# Designing a nanobody against a gamma-glutamylcyclotransferase family protein

The target is a gamma-glutamylcyclotransferase family protein from unclassified Spirochaetota.

Target sequence: MLLFVYGSLMKHAPNHYVIAQQAKFVAQGTIRAVLYDLGIGFPGAIEDKNAEGVYGEVYELPDSELEGLDQFEGCDPVDKANSLYYRKITEVTTFKKETLKAWVYFLVPSRLKTFTSEKITGGRWQ

Starting nanobody, numbered sequentially along the chain: QVQLVESGGGSVQAGGSLRLSCAASGSTSSIKAVGWFRQAPGKEREGVAALLTAYGITYYANSVKGRFTVSLDNAKNTVYLQMNSLKPEDTALYYCAASDNGYGLGIHPKVYSYWGQGTQVTVSA

In silico complex, binder last:
Amino acid sequence: MLLFVYGSLMKHAPNHYVIAQQAKFVAQGTIRAVLYDLGIGFPGAIEDKNAEGVYGEVYELPDSELEGLDQFEGCDPVDKANSLYYRKITEVTTFKKETLKAWVYFLVPSRLKTFTSEKITGGRWQ
Amino acid sequence: QVQLVESGGGSVQAGGSLRLSCAASGSTSSIKAVGWFRQAPGKEREGVAALLTAYGITYYANSVKGRFTVSLDNAKNTVYLQMNSLKPEDTALYYCAASDNGYGLGIHPKVYSYWGQGTQVTVSA
Repeated sequence: MLLFVYGSLMKHAPNHYVIAQQAKFVAQGTIRAVLYDLGIGFPGAIEDKNAEGVYGEVYELPDSELEGLDQFEGCDPVDKANSLYYRKITEVTTFKKETLKAWVYFLVPSRLKTFTSEKITGGRWQ
Repeated sequence: QVQLVESGGGSVQAGGSLRLSCAASGSTSSIKAVGWFRQAPGKEREGVAALLTAYGITYYANSVKGRFTVSLDNAKNTVYLQMNSLKPEDTALYYCAASDNGYGLGIHPKVYSYWGQGTQVTVSA
């Protein structure tokens, strides 16, 4: 499977070690979303097809890693009320202007008001 | 440093309830998330529930959702796990865990840096 990461799992981010052993780098690119700083040390992206984009990295991982990623992200794929993030296969535009389809963990939109959040201009986490 | 001490384990019949406690001490203001884990004999440690301390946001494993509730008493620096409708499959050593680093909500053991020694829960048929 392909995974797009835009926050703490990125290569130079503190939690990259969670995927590092199994992950193979594929591309850098963007998704159509608005990025927020949640004020707690990690970001959340809200889907928005009209937004300028969120920067991230695409990795290839074994399909067997998906359950562990759900547990890491606090994602219940059938119950958003039991979730911080939901996941969706999303179109990624690479820096070479090619398209890929990858899993993306988006912030459940109702969670945004729970945080003292700020929009990140430029769509890039640290 | 953070120390975590679990209590409230014991034996109960199926359908019963227990409340586990996790008392935190040391540098507790640095804690951003807490979690409950369990390990049955011969099995890997698995995540049960997590709580993001500043916001009260929770996440539960599917096997316990609707039966278990995690909560926090900030005044006592104590995290609770209320376990209702207990099943023999819930028999395990239960661990409290805490995270002070930059990524917070989940039931994956890699999230957590501090661990208690565990309290035994035994559920008889």

All structures and binding effects here are computed rather than measured, so experiments might show something different.

## 1. Tyr59Leu

In the binder's CDR2, Tyr59 lies against target Gln71, Gly74, Cys75, Asp76 and Asn82, and hydrogen-bonds to the Cys75 backbone. With leucine here, the variant ranks far worse than the starting design.

Leu59 touches only target Ser83, and binder Tyr60 stops packing against target Asn82. Leucine probably cannot replace tyrosine's combination of a broad ring and a polar tip.

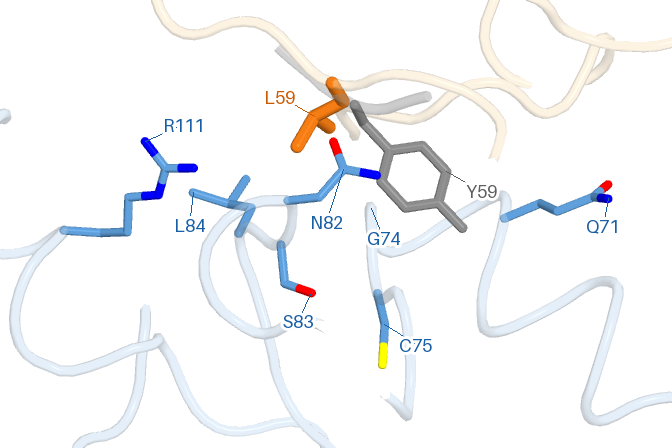
Tyr59Leu near target Gly74, Cys75, Asn82 and Ser83, with the old side chain gray, the new one orange and target residues blue. Only one of the repeated predictions is pictured each time, with dashes for its possible hydrogen bonds; the text counts only contacts that most of the models share.

## 2. Gly106Asn

Gly106, in the binder's CDR3, only grazes target Gln71, Phe72 and Gly74. The mutation to asparagine is strongly disfavored by the calculation.

Asn106 meets target Phe72 and hydrogen-bonds to its backbone, while binder His108 loses target Gly68. The loop may need glycine's small size or backbone freedom more than an added bond.

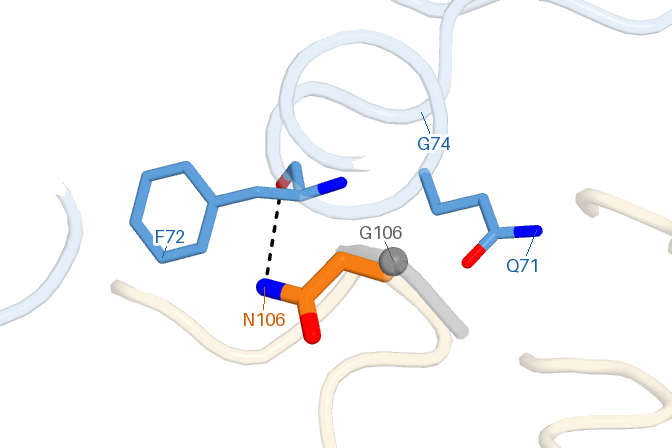
Gly106Asn beside target Gln71, Phe72 and Gly74.

## 3. Tyr55Lys/Leu105Lys/Ile107Val

Binder Tyr55 contacts target Ile40, Thr114 and Phe115, Leu105 touches target Leu84, and Ile107 holds target Gln71 through packing and a hydrogen bond between backbones. The combined variant ranks better and becomes the running best.

Lys105 reaches target Phe42, Phe72, Leu84 and Tyr85 and forms a salt bridge with Glu73. Val107 preserves the Gln71 interactions. Lys55 keeps only target Phe115, which binder Leu52 no longer touches. Lysine plausibly suits position 105 because its hydrocarbon stem can lie among nonpolar groups while its tip meets an acid, although this variant alone cannot apportion the credit.

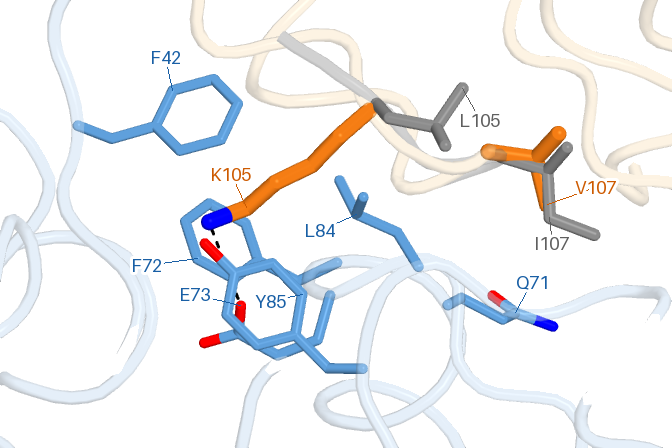
Leu105Lys and Ile107Val with target Phe42, Gln71, Phe72, Glu73, Leu84 and Tyr85.

## 4. Tyr103Trp

In the running best, CDR3 residue Tyr103 rests on target Ser8, Pro14, Asn15 and Phe42. Tryptophan here is predicted to diminish binding sharply.

Trp103 gains a hydrogen bond to the target's Gly41 backbone but gives up Ser8, and binder Ile57 loses target Thr114. The bulkier ring may shift how the nanobody sits.

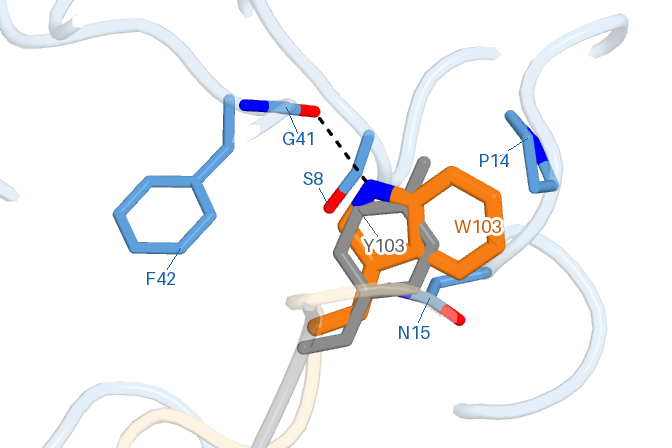
Tyr103Trp among target Ser8, Pro14, Asn15, Gly41 and Phe42.

## 5. His108Tyr

His108 of CDR3 touches Val18 and Phe72, both in target helices. The tyrosine variant underperforms badly in silico.

No reliable bound arrangement emerges, so there are no new contacts to interpret. One possibility is that this nonpolar patch cannot accommodate tyrosine's projecting hydroxyl.

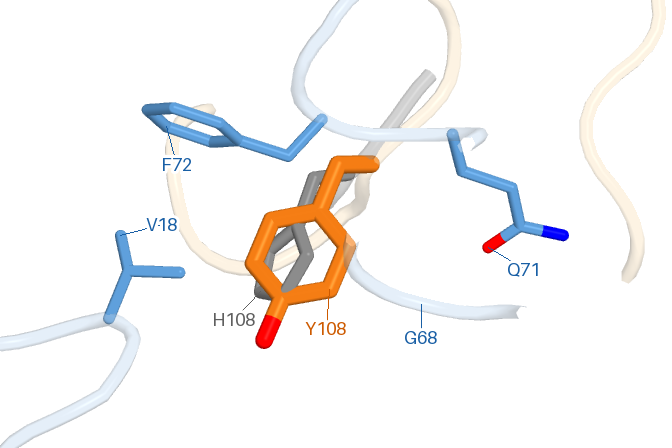
His108Tyr with target Val18, Gly68, Gln71 and Phe72.

## 6. Val107Leu

Binder Val107 sits against target Gln71, their backbones joined by a hydrogen bond. Lengthening it to leucine gives a variant that ranks far below the running best.

The model cannot place this binder with confidence. Valine and isoleucine both branch next to the backbone, which may help maintain the shape needed to pair with Gln71.

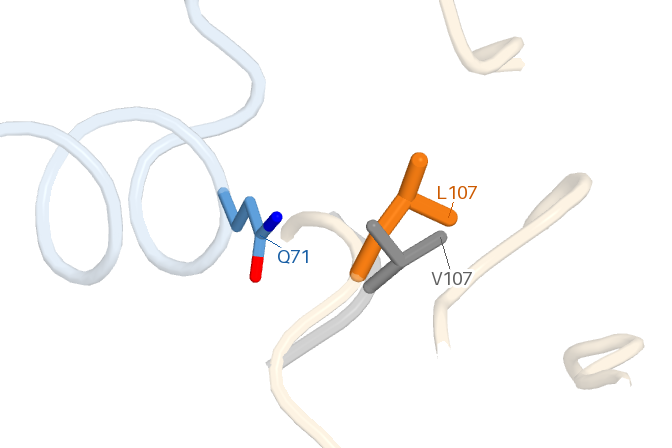
Val107Leu next to target Gln71.

## 7. Tyr103Leu

Leucine replaces binder Tyr103, whose partners are target Ser8, Pro14, Asn15 and Phe42. This variant ranks worse.

Leu103 retains Pro14 and Asn15 but loses Ser8 and Phe42, and binder Ile57 parts from target Thr114. A smaller aliphatic side chain probably spans these target loops less well.

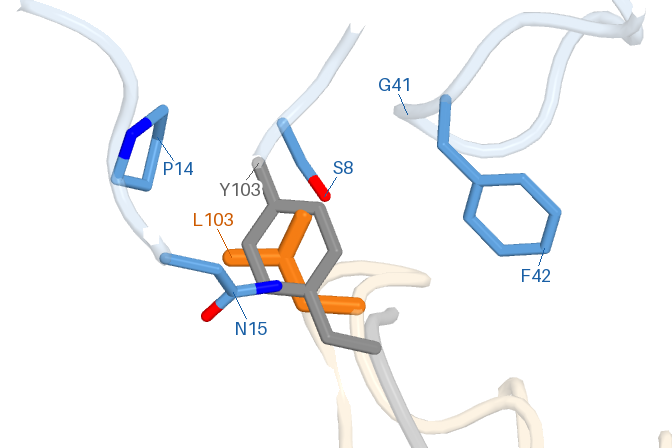
Tyr103Leu near target Ser8, Pro14, Asn15 and Phe42.

## 8. Lys105His

Binder Lys105 pairs with target Glu73 amid Phe42, Phe72, Leu84 and Tyr85. The calculation heavily disfavors histidine in its place.

His105 keeps most of those neighbors and hydrogen-bonds to the Phe72 backbone, but the salt bridge disappears. Being shorter and mostly uncharged at neutral pH, histidine is likely a poor partner for the glutamate.

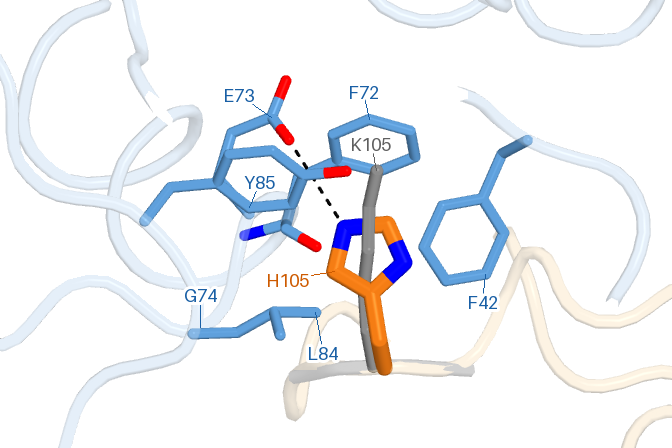
Lys105His with target Phe42, Phe72, Glu73, Leu84 and Tyr85.

## 9. Lys55Glu

Lys55 in CDR2 contacts only target Phe115. Reversing its charge with glutamate is predicted to boost binding, and the mutation is carried forward.

Glu55 touches target Thr114 as well as Phe115. Binder Leu52 regains Phe115, while binder Ile57 loses Thr114. A negative charge may be more welcome in the region of target Arg111, but no salt bridge appears, so this explanation is tentative.

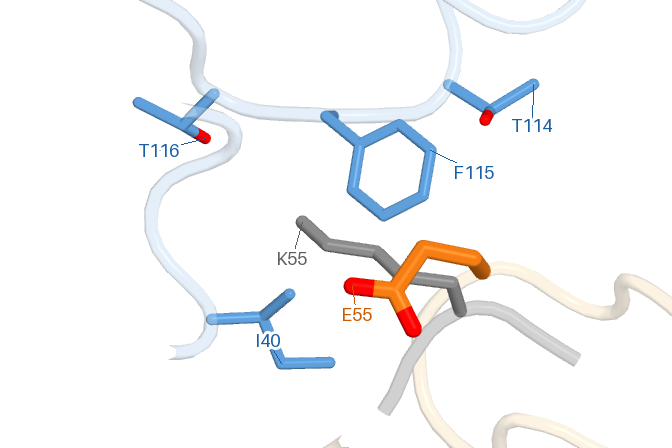
Lys55Glu beside target Ile40, Thr114, Phe115 and Thr116.

## 10. Ile57Val/Tyr59Phe/Val107Gln

Binder Ile57 now lies against target Leu84, Arg111 and Phe115, Tyr59 against target Gly74, Cys75 and Asn82, and Val107 against target Gln71. Together, the three mutations underperform by a wide margin in silico.

The predicted complex is too uncertain to read. Trimming the CDR2 side chains or removing the branch at 107 could each contribute, and their effects cannot be separated here.

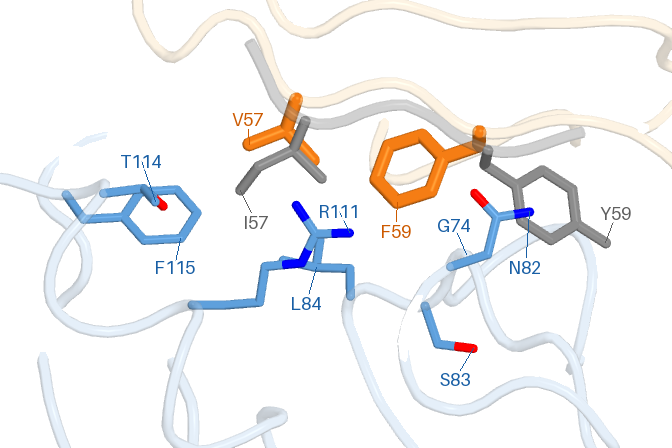
Ile57Val and Tyr59Phe near target Gly74, Asn82, Leu84, Arg111 and Phe115.

## 11. Lys105Pro

Proline replaces binder Lys105, which bridges to target Glu73 and touches Phe42, Leu84 and Tyr85. The result ranks far worse.

Pro105 keeps these neighbors without the salt bridge. Binder Tyr103 also leaves target Phe42 and gains a hydrogen bond from its backbone to target Asn15. The missing charge is a likely cause, perhaps compounded by proline's constraint on the loop.

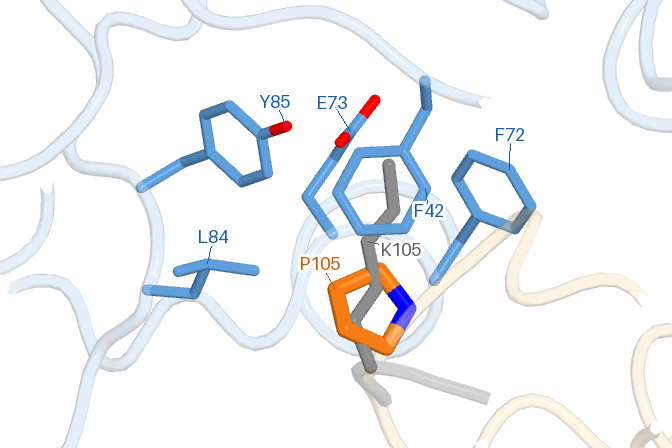
Lys105Pro among target Phe42, Glu73, Leu84 and Tyr85.

## 12. His108Phe

At this stage binder His108 touches only target Phe72. Phenylalanine outperforms it in silico, making this variant the running best.

Phe108 contacts both Val18 and Phe72 on the target, so a nonpolar ring seems to match this hydrophobic patch. Tyrosine's poor showing in variant 5, albeit in an earlier background, suggests that the patch accepts the ring but not an added hydroxyl.

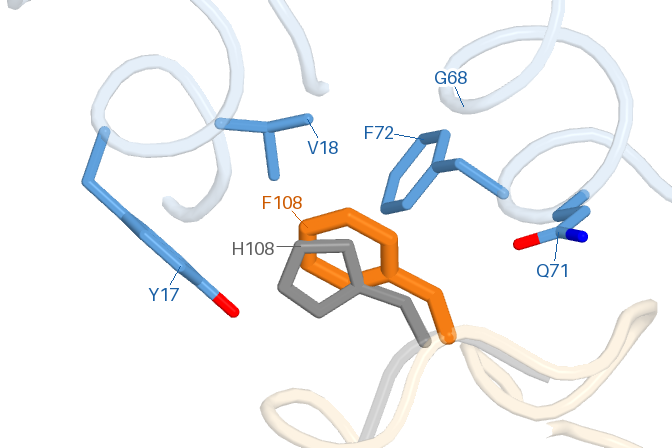
His108Phe with target Tyr17, Val18, Gln71 and Phe72.

## 13. Ile57Trp/Tyr103Asn/Lys105Tyr

Binder Ile57 contacts target Leu84, Arg111 and Phe115. Binder Tyr103 covers target Pro14, Asn15 and Phe42 and bonds to the Gly41 backbone, while Lys105 pairs with target Glu73. Mutating all three is predicted to diminish binding greatly.

Trp57 adds target Gly74 and Ser83 but loses Phe115, and Asn103 scarcely reaches the target. Tyr105 keeps lysine's neighbors, with a hydrogen bond replacing the salt bridge. Lost packing and lost charge are both plausible causes, though neither is isolated.

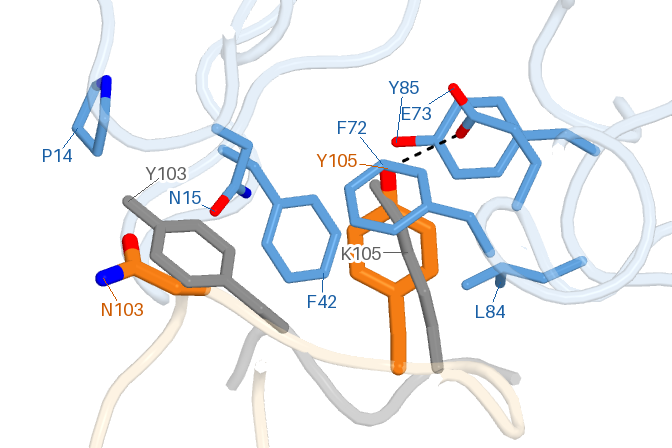
Tyr103Asn and Lys105Tyr near target Pro14, Asn15, Phe42 and Glu73.

## 14. Tyr59Asp

Binder Tyr59 rests on target Gly74, Cys75, Asp76 and Asn82. Aspartate at this position is strongly disfavored by the calculation.

The model finds no dependable placement for the nanobody. Aspartate removes the ring and would bring a negative charge near target Asp76, so poor packing and repulsion may both matter.

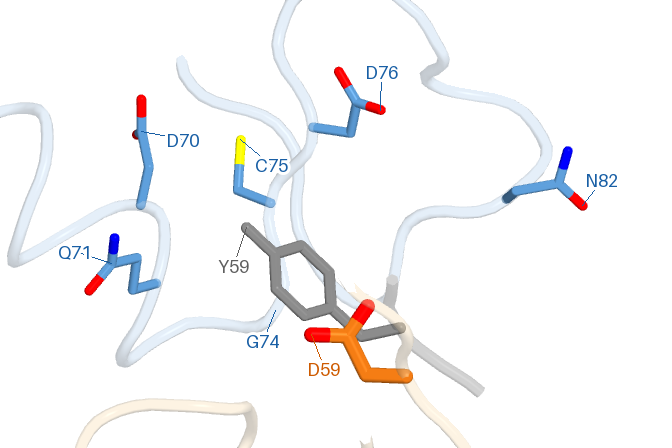
Tyr59Asp beside target Gly74, Cys75, Asp76 and Asn82.

## 15. Lys105Leu

Binder Lys105, in contact with target Phe42, Phe72, Glu73, Leu84 and Tyr85, reverts to the starting leucine. The variant ranks much worse than the running best.

Leu105 touches only Leu84. This reversal isolates one mutation from variant 3 and supports the inference that lysine's reach and charge contributed to that gain.

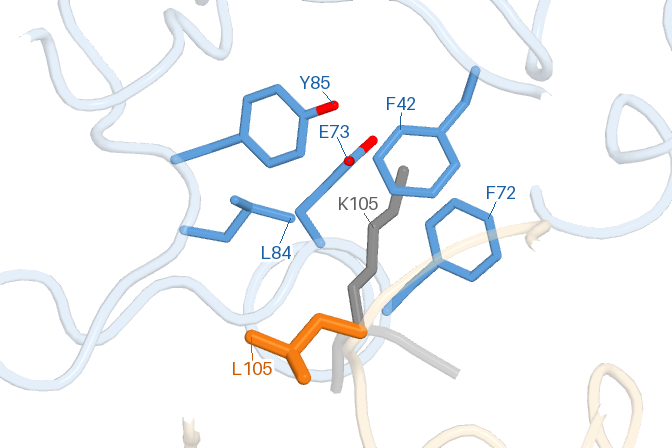
Lys105Leu with target Phe42, Phe72, Glu73, Leu84 and Tyr85.

## 16. Glu55Leu/Lys105Leu/Phe108His

Binder Glu55 touches target Thr114 and Phe115, Lys105 bridges to target Glu73, and Phe108 meets target Val18 and Phe72. In silico, the triple variant severely underperforms.

Its bound geometry is unresolved. Leu105 and His108 each ranked below the current residues in single comparisons, which may explain the drop, while the effect of Leu55 remains unknown.

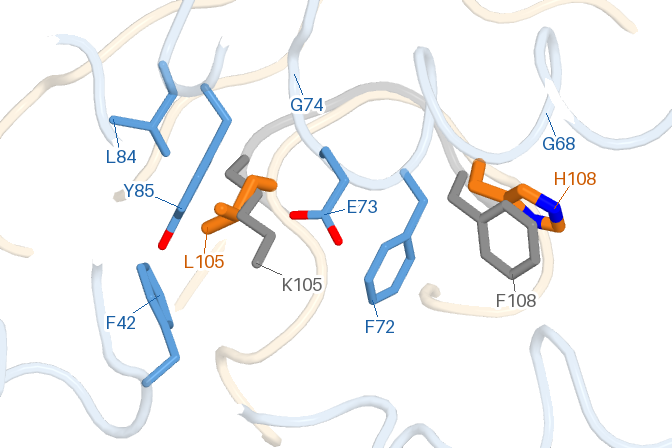
Lys105Leu and Phe108His near target Phe42, Phe72, Glu73 and Leu84.

## 17. Tyr59Phe

This mutation removes just the hydroxyl from binder Tyr59, which lies along target Gly74, Cys75, Asp76 and Asn82. It is predicted to diminish binding substantially.

Phe59 keeps the same partners, although binder Tyr60 no longer packs against target Asn82. The hydroxyl appears important, but the contacts do not fully explain why: its apparent partner in the starting design, the Cys75 backbone, has no such bond in the running best.

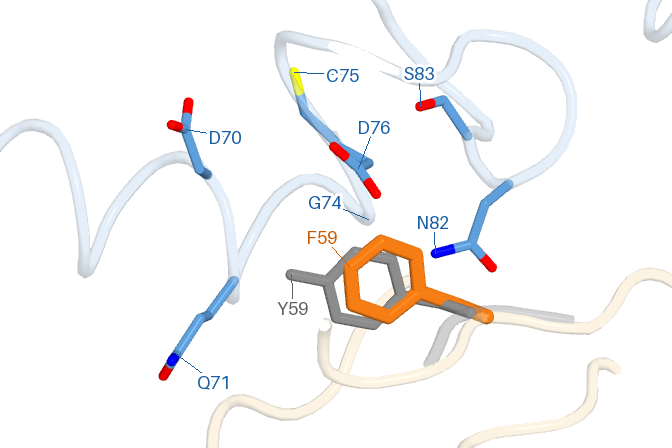
Tyr59Phe beside target Gly74, Cys75, Asp76 and Asn82.

## The final design and what the target wants

The overall best is variant 12, which carries Tyr55Glu/Leu105Lys/Ile107Val/His108Phe relative to the start. It ranks far better than the starting design, and its interface is predicted with confidence.

Final sequence: QVQLVESGGGSVQAGGSLRLSCAASGSTSSIKAVGWFRQAPGKEREGVAALLTAEGITYYANSVKGRFTVSLDNAKNTVYLQMNSLKPEDTALYYCAASDNGYGKGVFPKVYSYWGQGTQVTVSA

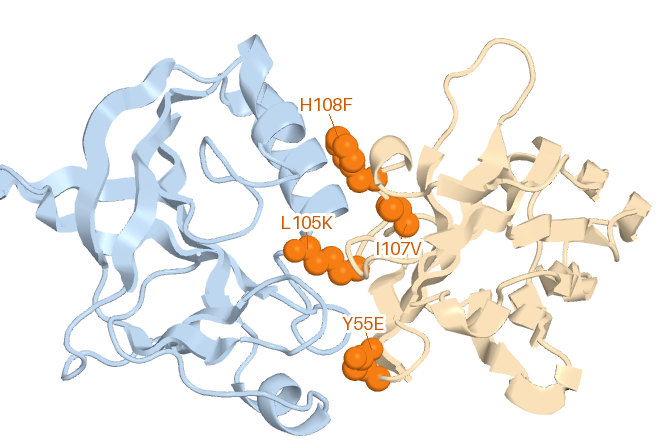
The final complex, with the target pale blue, the binder pale orange and side chains that differ from the start as orange spheres.

In the binder's CDR3, the predictions favor lysine at 105, long enough to lie among the target's aromatic residues and charged to pair with Glu73. They favor phenylalanine at 108 against target Val18 and Phe72, and tyrosine at 103 across target Pro14, Asn15 and Phe42. Glycine is preferred at 106, and valine or isoleucine at 107 supports the backbone bond to target Gln71.

In CDR2, they favor tyrosine at 59, hydroxyl included, and glutamate over lysine at 55, which joins binder Leu52 and Ile57 around target Phe115. Other modelled contacts were never tested by mutation: framework Tyr60 with target Asn82, framework Lys65 in salt bridges with target Asp76 and Asp79, and binder Lys110 and Val111 against target Tyr17 and Phe72, respectively.

The predictions argue against leucine, histidine or proline at binder position 105, tyrosine at 108, leucine at 107, asparagine at 106, and every tested replacement for Tyr59 or Tyr103. Several disfavored variants gain a hydrogen bond, so a new bond is best weighed against the packing or charge pairing lost across the whole interface.